A tyrosine in a surface loop, next to a short strand, marks the binding site on this bacterial thioredoxin-like fold domain-containing protein. A helical minibinder of 66 residues was varied against it. The structures and outcomes below are model predictions, and none has been checked by experiment.

Target sequence: MGQSDVTQIKVAGQAVGIIGLNAVLKDIEARKEGMSDQEIRDELMKRLSRSNYIPDKVKSGYGDAFLREFKKLIGAPFEEEVIDGLDVKILGPGCVNCDRLEMEVMSAMSELKLQGSIDHVREIKEIGKYGVMGTPALVINGKIKSVGRVPPRAQIKEWLKSVQ

Starting binder: SKKEINRILREMRKELERVAPKDPRVAFAYYQQFSVPLRELMKESPNPDIEAFMREVRAFLQRALQ

Predicted structure:
């Protein structure tokens, strides 16, 4: 079992996974002395464009998002951004069924050609805020759809379609 | 540019084969990267190499349950 450096971020209201983001953010944090926000933004864009698809038309939105993630890392103020469309949460402390549910949602979204975020919430305190009585739990656009099981993919697809 | 797109697609295809079986989040990231920007761009003329890669990514996600 391996864990790649993949971080889901919000770009112009849409969720997108970025390969290698954490490594670049930490490297720049270590070297940030004397860098302006614009210099940090430009460096993030340059380095992340090597391994991620960032078309010219949307570069400005990506740059804003990268700088926002840097500010989150260093504890500086940042503007929150609302995601348009699907917001899926998988609640669970990292069990096998929790991972399976995450994969089933990824598969279902790709089959339906839907865009949206998938977040696996693992911290017990954060899970507790939802008031669920078991894990894994599936939450779609703030509504709890399933608790304590991995629903069939067909059911997940129906729920995803119903919020479109 | 065509050369830049082809370079990125080659790298992503290698990563998909090497790492994505162990961590399907890599394949989903590629799905997102090409789905989000392409919603605005695909009204013009689709890039056949990108479309082929997207089919590979979706097929991979279908089979991620190993």
């Amino acid at each position: 079992m391996g864990q790649s450096d993949v971080t889901q971020i919000k770009v112009a209201g849409q969720a997108v996974g970025i390969i290698g983001l954490n490594a670049v953010l930490k490297d720049i944090e270590a070297r940030k002395e004397g860098m302006s926000d614009q210099e940090i933004r430009d460096e993030l864009m340059k380095r992340l464009s090597r391994s991620n698809y960032i078309p010219d038309k949307v570069k400005s939105g990506y740059g804003d998002a990268f700088l926002r993630e840097f500010k989150k890392l260093i504890g500086a103020p940042f503007e929150e951004e609302v995601i348009d469309g699907l917001d899926v949460k998988i609640l669970g402390p990292g069990c096998v069924n929790c991972d399976r549910l995450e994969m089933e949602v990824m598969s279902a979204m790709s089959e339906l050609k839907l865009q949206g975020s998938i977040d696996h919430v693992r911290e017990i305190k954060e899970i507790g805020k939802y008031g669920v009585m078991g894990t894994p739990a599936l939450v779609i656009n703030g509504k709890i759809k399933s608790v304590g099981r991995v629903p069939p993919r067909a059911q997940i697809k129906e729920w995803l379609k119903s919020v479109q | 540019s065509k050369k830049e797109i082809n370079r990125i697609l080659r790298e992503m295809r290698k990563e998909l084969e090497r790492v994505a079986p162990k961590d399907p989040r890599v394949a989903f990231a590629y799905y997102q990267q090409f789905s989000v920007p392409l919603r605005e761009l695909m009204k013009e003329s689709p890039n056949p190499d990108i479309e082929a890669f997207m089919r590979e990514v979706r097929a991979f996600l279908q089979r991620a349950l190993q």

The binder's second helix initially lay across the target's Gly17, Ile19, Asn52 and Tyr53. Each candidate was made from the best design so far and compared with it. Substituted residues belong to the binder, and the partners they touch belong to the target.

## Candidate 1

Phe28, which packed against Met106, Met109 and Ile118, was changed to Val. Gln33, hydrogen-bonded to Asn52 and the backbone of Gly17 and Tyr53, became Lys. The pair was predicted to disfavor binding strongly, and no reliable complex emerged. Valine probably underfilled the hydrophobic patch, while lysine cannot both donate and accept hydrogen bonds as an amide does.

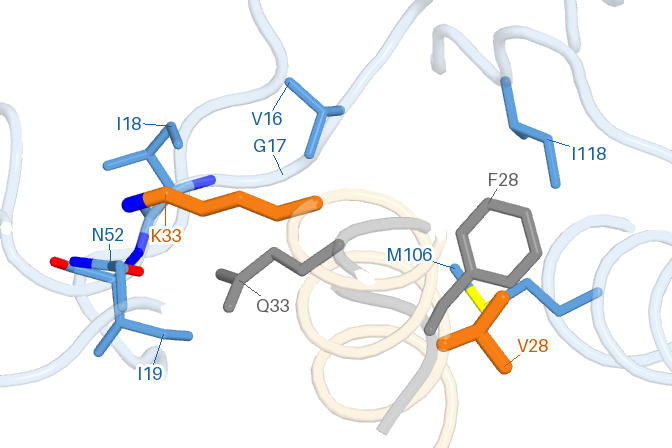
Gln33 to Lys and Phe28 to Val on the earlier pose near target Gly17, Asn52 and Met106, with old side chains gray, new ones orange and target residues blue. Here and below, any dashes link polar atoms that lie close in one sampled model; the text counts only contacts that most of the models share.

## Candidate 2

Ala29 to Asn altered a residue resting on Gly17 and Ile19, and Val36 to Gln altered one touching Gln14. Predicted affinity weakened sharply, and the binder found no dependable position. A larger, polar residue at 29 may not have fitted so close to the strand.

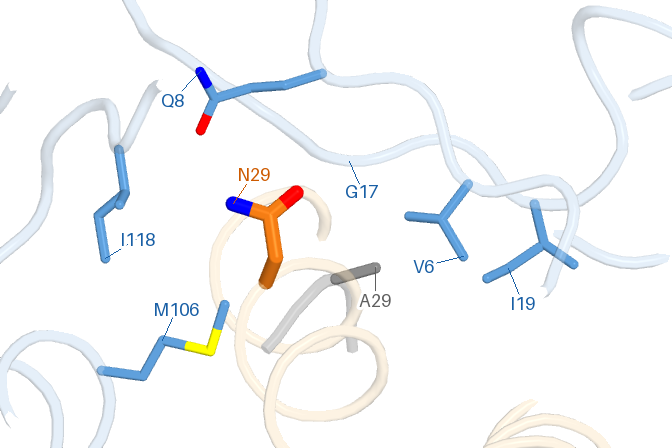
Ala29 to Asn on the earlier pose, beside target Gly17 and Ile19.

## Candidate 3

The substitutions were Ile5 to Thr, Lys22 to Glu, Leu61 to Gly and Gln62 to Arg. Ile5 and Lys22 had only grazed the target, Leu61 had hydrogen-bonded to Ser107 through its backbone, and Gln62 had touched Glu111. The prediction placed this candidate above the starting design, and it was carried forward. None of the new residues made a lasting contact, but the binder's Arg25 gained salt bridges to Asp99 and Glu102, suggesting an indirect benefit.

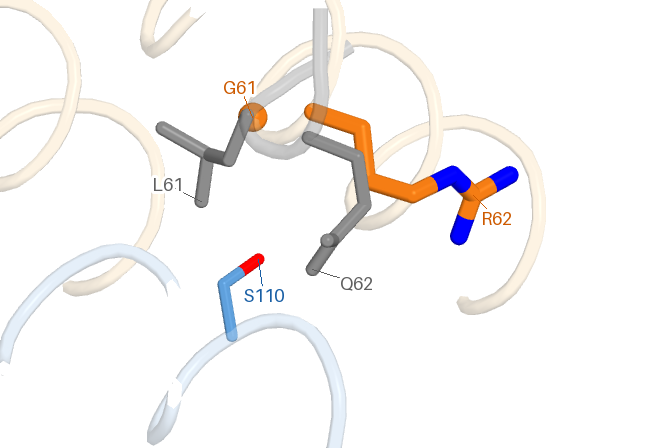
Gln62 to Arg and Leu61 to Gly near target Ser110, with the old binder laid onto the new pose.

## Candidate 4

Pro37, which rested on Pro55, was changed to Val, and Asp23, hydrogen-bonded to Ser4, to Pro. Arg7 to Glu and Ser45 to Ala lay outside the interface. Binding was presumably enhanced, and all four were kept. Val37 reached Tyr53 and Val58 as well as Pro55, and the binder's Tyr30 settled against Asn52 and Tyr53. Removing a mid-helix proline may have helped, although that change was not isolated.

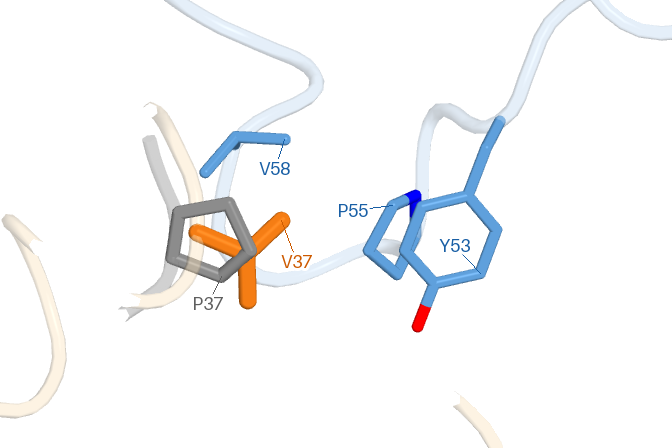
Pro37 to Val beside target Tyr53, Pro55 and Val58.

## Candidate 5

Phe34 to Asp and Arg39 to Tyr replaced residues touching Tyr53 and Gln14, respectively. Leu41 to Gln and Glu44 to Asp replaced a packing partner and a salt-bridge partner of Lys57. This candidate probably bound far worse, and it yielded no credible complex. Losing nonpolar cover over Tyr53 and Lys57 was a plausible cause.

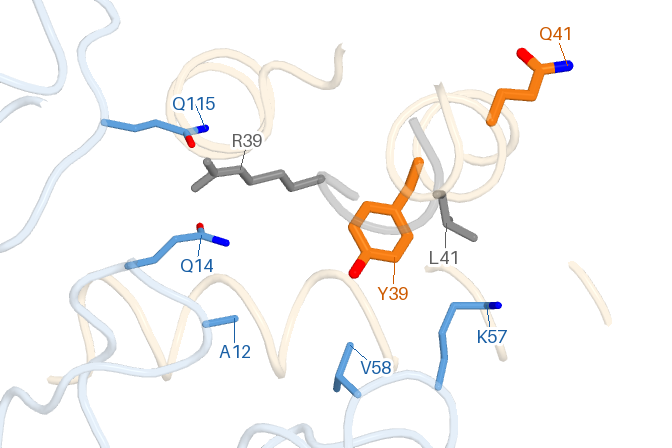
Arg39 to Tyr and Leu41 to Gln on the earlier pose, near target Gln14 and Lys57.

## Candidate 6

Val26 to Ile, Phe28 to Met and Arg39 to Phe changed the partners of Ile19, Met106 and Gln14, respectively. Tyr30, which lay against Ile19, Asn52 and Tyr53 and hydrogen-bonded to the Ser51 backbone, became Met. Together they were predicted to disfavor binding heavily. Met28 and Phe39 kept their partners, but Ile26 only brushed the target and Met30 lost hold of it. The missing ring and hydroxyl at position 30 were the likeliest cause.

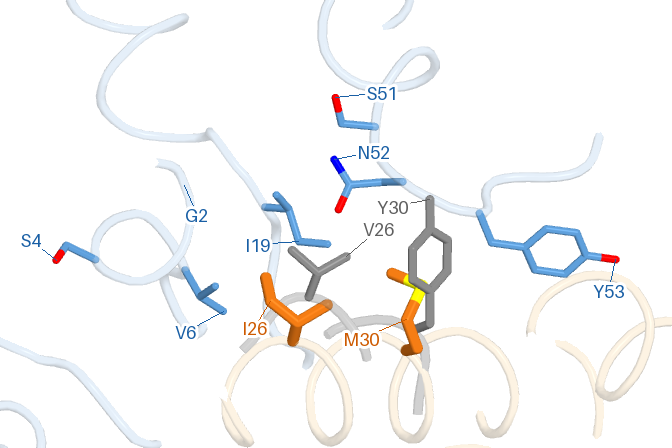
Val26 to Ile and Tyr30 to Met near target Ile19, Ser51, Asn52 and Tyr53.

## Candidate 7

Val26, on Ile19, and Val37, on Tyr53, Pro55 and Val58, both became Ile. Predicted affinity was essentially unchanged, and the pair was not adopted. Both isoleucines kept those partners, so the extra carbon seemed tolerable, although the binder shifted and its Arg25 lost its salt bridges.

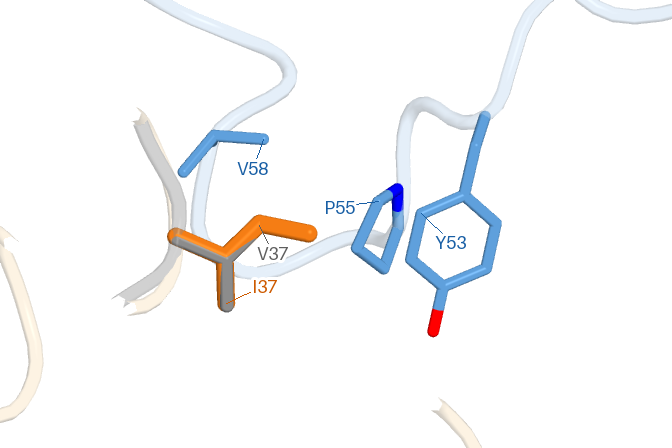
Val37 to Ile beside target Tyr53, Pro55 and Val58, with the old binder laid onto the new pose.

## Candidate 8

Val36 to Arg, Glu44 to Gln and Leu65 to Tyr replaced the partners of Val58, Lys57 and Ser107, respectively, while Gly61 to Arg affected a position without steady contacts. The model placed this candidate below the best design so far. Arg36 reached Val11 and Tyr62, Gln44 traded a salt bridge for a hydrogen bond, and Arg61 paired with Glu102 but approached the like-charged Arg122. The binder moved, losing its Arg25 salt bridges and Phe28 packing, which apparently outweighed the gains.

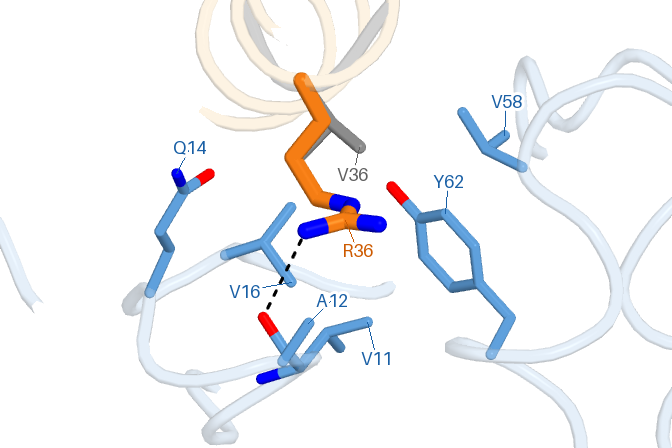
Val36 to Arg near target Val11, Val58 and Tyr62, with the old binder laid onto the new pose.

## Candidate 9

Met12 to Ile and Val36 to Arg changed residues touching Tyr53 and Val58, respectively. They came with Ala29 to Leu and Tyr30 to His, both previously against Ile19. Binding was presumably much reduced, as no trustworthy arrangement was found. Crowding at position 29 and weaker packing at 30 could each have contributed.

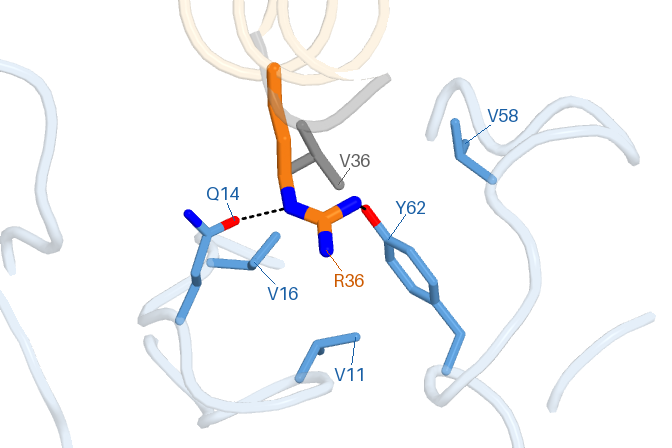
Val36 to Arg near target Val16, Val58 and Tyr62.

## Candidate 10

Ile8, which touched Lys57, became Gln, and Gln33, with its hydrogen bonds to Gly17, Asn52 and Tyr53, became Phe. Ser35 to His and Arg62 to Thr involved only marginal contacts. The candidate probably bound much worse than the best design so far, and its placement was unresolved. Phenylalanine's inability to replace the amide's hydrogen bonds offered one explanation.

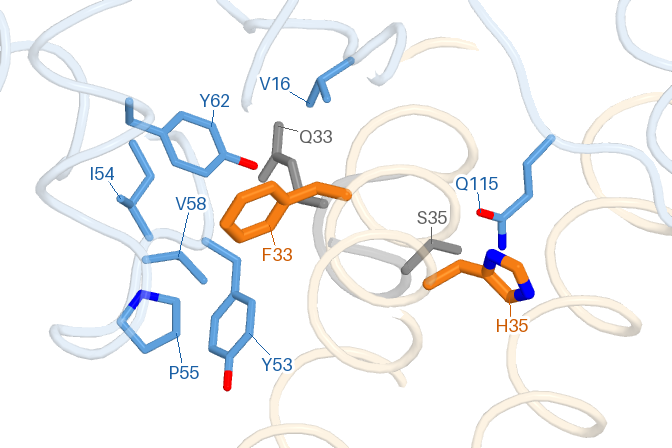
Gln33 to Phe and Ser35 to His on the earlier pose, near target Val16, Tyr53 and Gln115.

## Candidate 11

Phe28 to Glu, Val37 to Phe and Leu41 to Glu altered residues on Met106, the patch around Pro55, and Lys57, respectively. Gln32, hydrogen-bonded to Gln8 and the backbone of Ala15 and Gly17, became Met. The set was predicted to disfavor binding. In a shifted complex, Glu28 left the target and Met32 kept only its packing on Val16. Phe37 stayed on Pro55 and Glu41 formed a salt bridge with Lys57, but these apparently did not compensate.

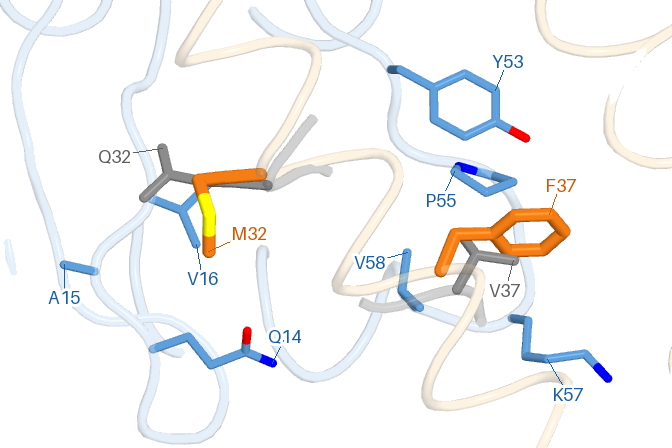
Gln32 to Met and Val37 to Phe near target Ala15, Val16, Tyr53 and Pro55.

## Candidate 12

Gln33 to His changed the amide linking Gly17, Asn52 and Tyr53, and Val36 to Tyr enlarged the partner of Val58. Predicted affinity fell steeply. His33 hydrogen-bonded to Tyr62 and the Tyr53 backbone but lost Gly17 and Asn52, while Tyr36 spread over Val11, Gln14 and Val16. The binder's Ala29 also left Ile19, suggesting that the rings disturbed the fit along the strand.

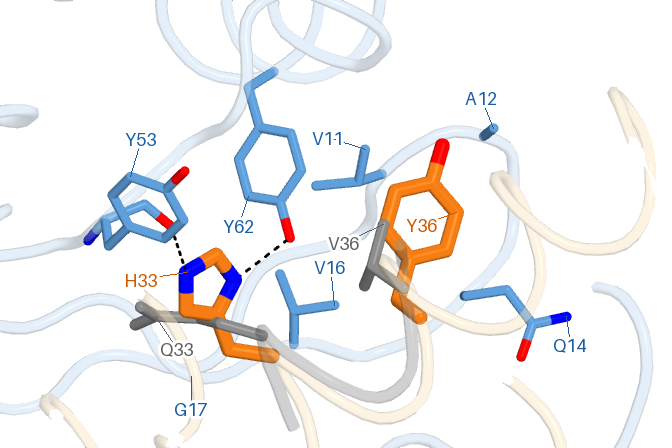
Gln33 to His and Val36 to Tyr near target Val16, Gly17, Tyr53 and Tyr62.

## Candidate 13

Arg25, salt-bridged to Asp99 and Glu102, became Glu, and the hydrogen-bonding Gln33 became Phe. Arg58 to Ile and Gly61 to Ala changed residues with little or no contact. The prediction ranked this candidate far below the best design so far. The binder shifted, with Glu25 touching Ser4 and Ile58 reaching Asp99 and Met103. Phe33 packed broadly, but that probably could not repay the lost hydrogen bonds and the charge reversal beside an acidic patch.

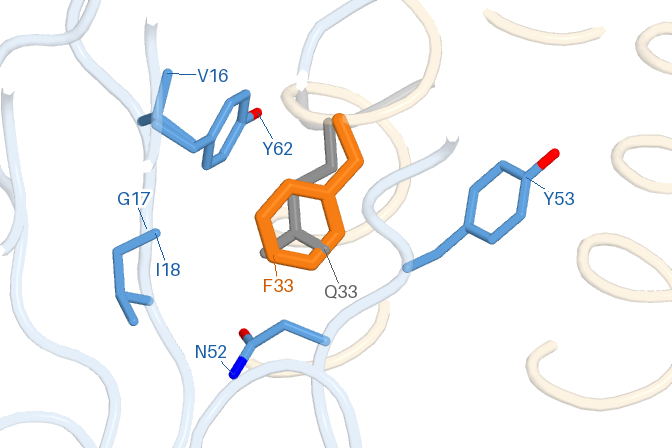
Gln33 to Phe near target Gly17, Asn52, Tyr53 and Tyr62, with the old binder laid onto the new pose.

## Candidate 14

Glu4, which grazed Lys57, became Pro, and Arg39, which lay against Gln14, became Ser. Binding was presumably maintained, and neither was retained. Pro4 made no lasting contact and Ser39 only brushed Gln14, so the original contacts appeared to contribute little in this design.

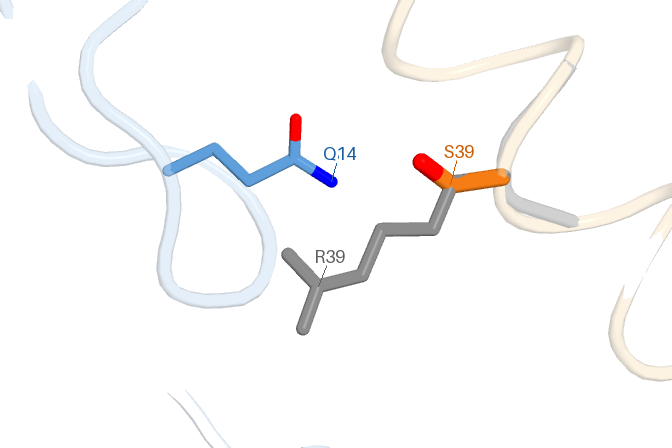
Arg39 to Ser beside target Gln14, with the old binder laid onto the new pose.

## Candidate 15

Arg25 to Met replaced the partner of Asp99 and Glu102. Val26 to Thr and Ala29 to Tyr changed residues on Ile19, and Phe34 to Trp changed one on Tyr53. This candidate probably bound far worse. Met25 and Thr26 disengaged, Trp34 stayed on Tyr53, and Tyr29 touched Val6 and Ile19 but not Gly17. Its bulk may have displaced the helix, since the binder's Phe28 and Tyr30 also lost contacts.

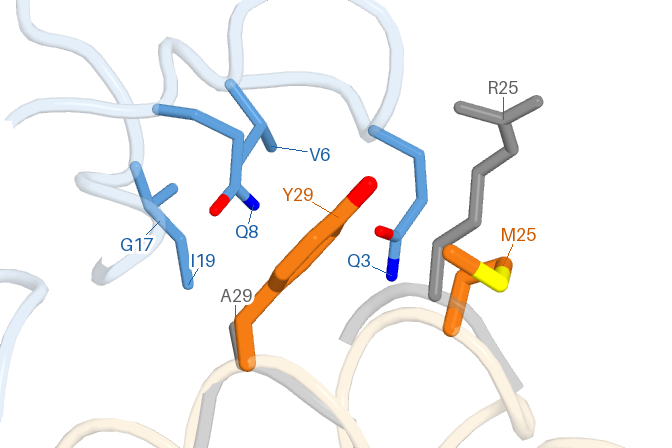
Ala29 to Tyr and Arg25 to Met near target Val6, Gly17 and Ile19, with the old binder laid onto the new pose.

## Candidate 16

Met12, which rested on Tyr53, became Ile, and Lys14, which had no steady partner, became Glu. The pair was predicted to favor binding and was kept. Ile12 remained on Tyr53 and Glu14 stayed clear of the target. The binder's Glu11 gained a hydrogen bond to Tyr53 and its Glu4 a salt bridge to Lys57, so the first helix may have been better seated.

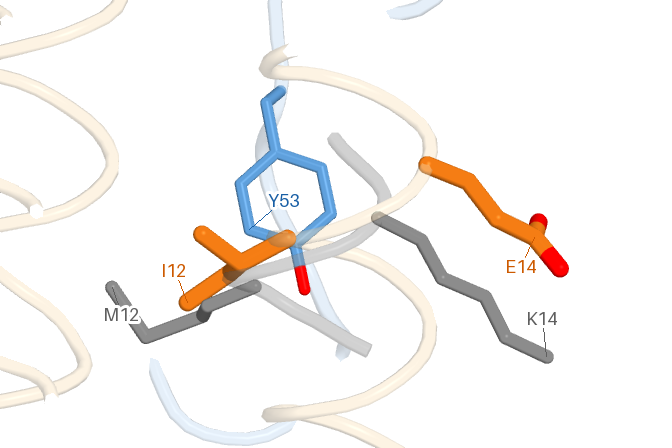
Met12 to Ile and Lys14 to Glu, with target Tyr53.

## Overall design and target preferences

Candidate 16, which also carried the substitutions of candidates 3 and 4, was the best overall. It was predicted to bind far better than the starting design, with a confidently modelled interface.

Final binder: SKKETNEILREIREELERVAPEPPRVAFAYYQQFSVVLRELMKEAPNPDIEAFMREVRAFGRRALQ

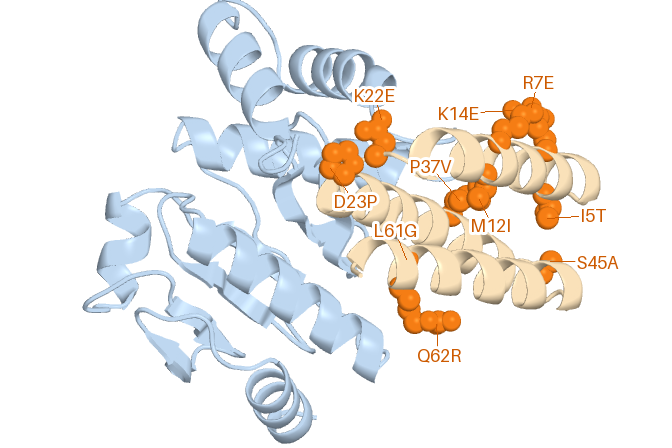
The final complex, with the target pale blue, the binder pale orange and side chains differing from the start as orange spheres.

The predictions favored a second helix fitted closely to the target's strand and tyrosine loop. Binder positions 32 and 33 suited glutamines that hydrogen-bonded to exposed backbone, Gln8 and Asn52. Position 29 suited alanine against Gly17, position 30 tyrosine between Ile19 and Tyr53, and position 28 phenylalanine on Met106. Valine or isoleucine fitted at 26 and 37, and Ile12 and Phe34 added nonpolar cover on the target's Tyr53. At the edges, the favored design paired its Arg25 with Glu102, and its Glu4 and Glu44 with Lys57.

The predictions argued against enlarging position 29, replacing Arg25, Phe28, Tyr30 or either central glutamine, and placing long or bulky residues at 36, even when new contacts formed. Because substitutions always came in groups, these preferences for individual positions remained inferences.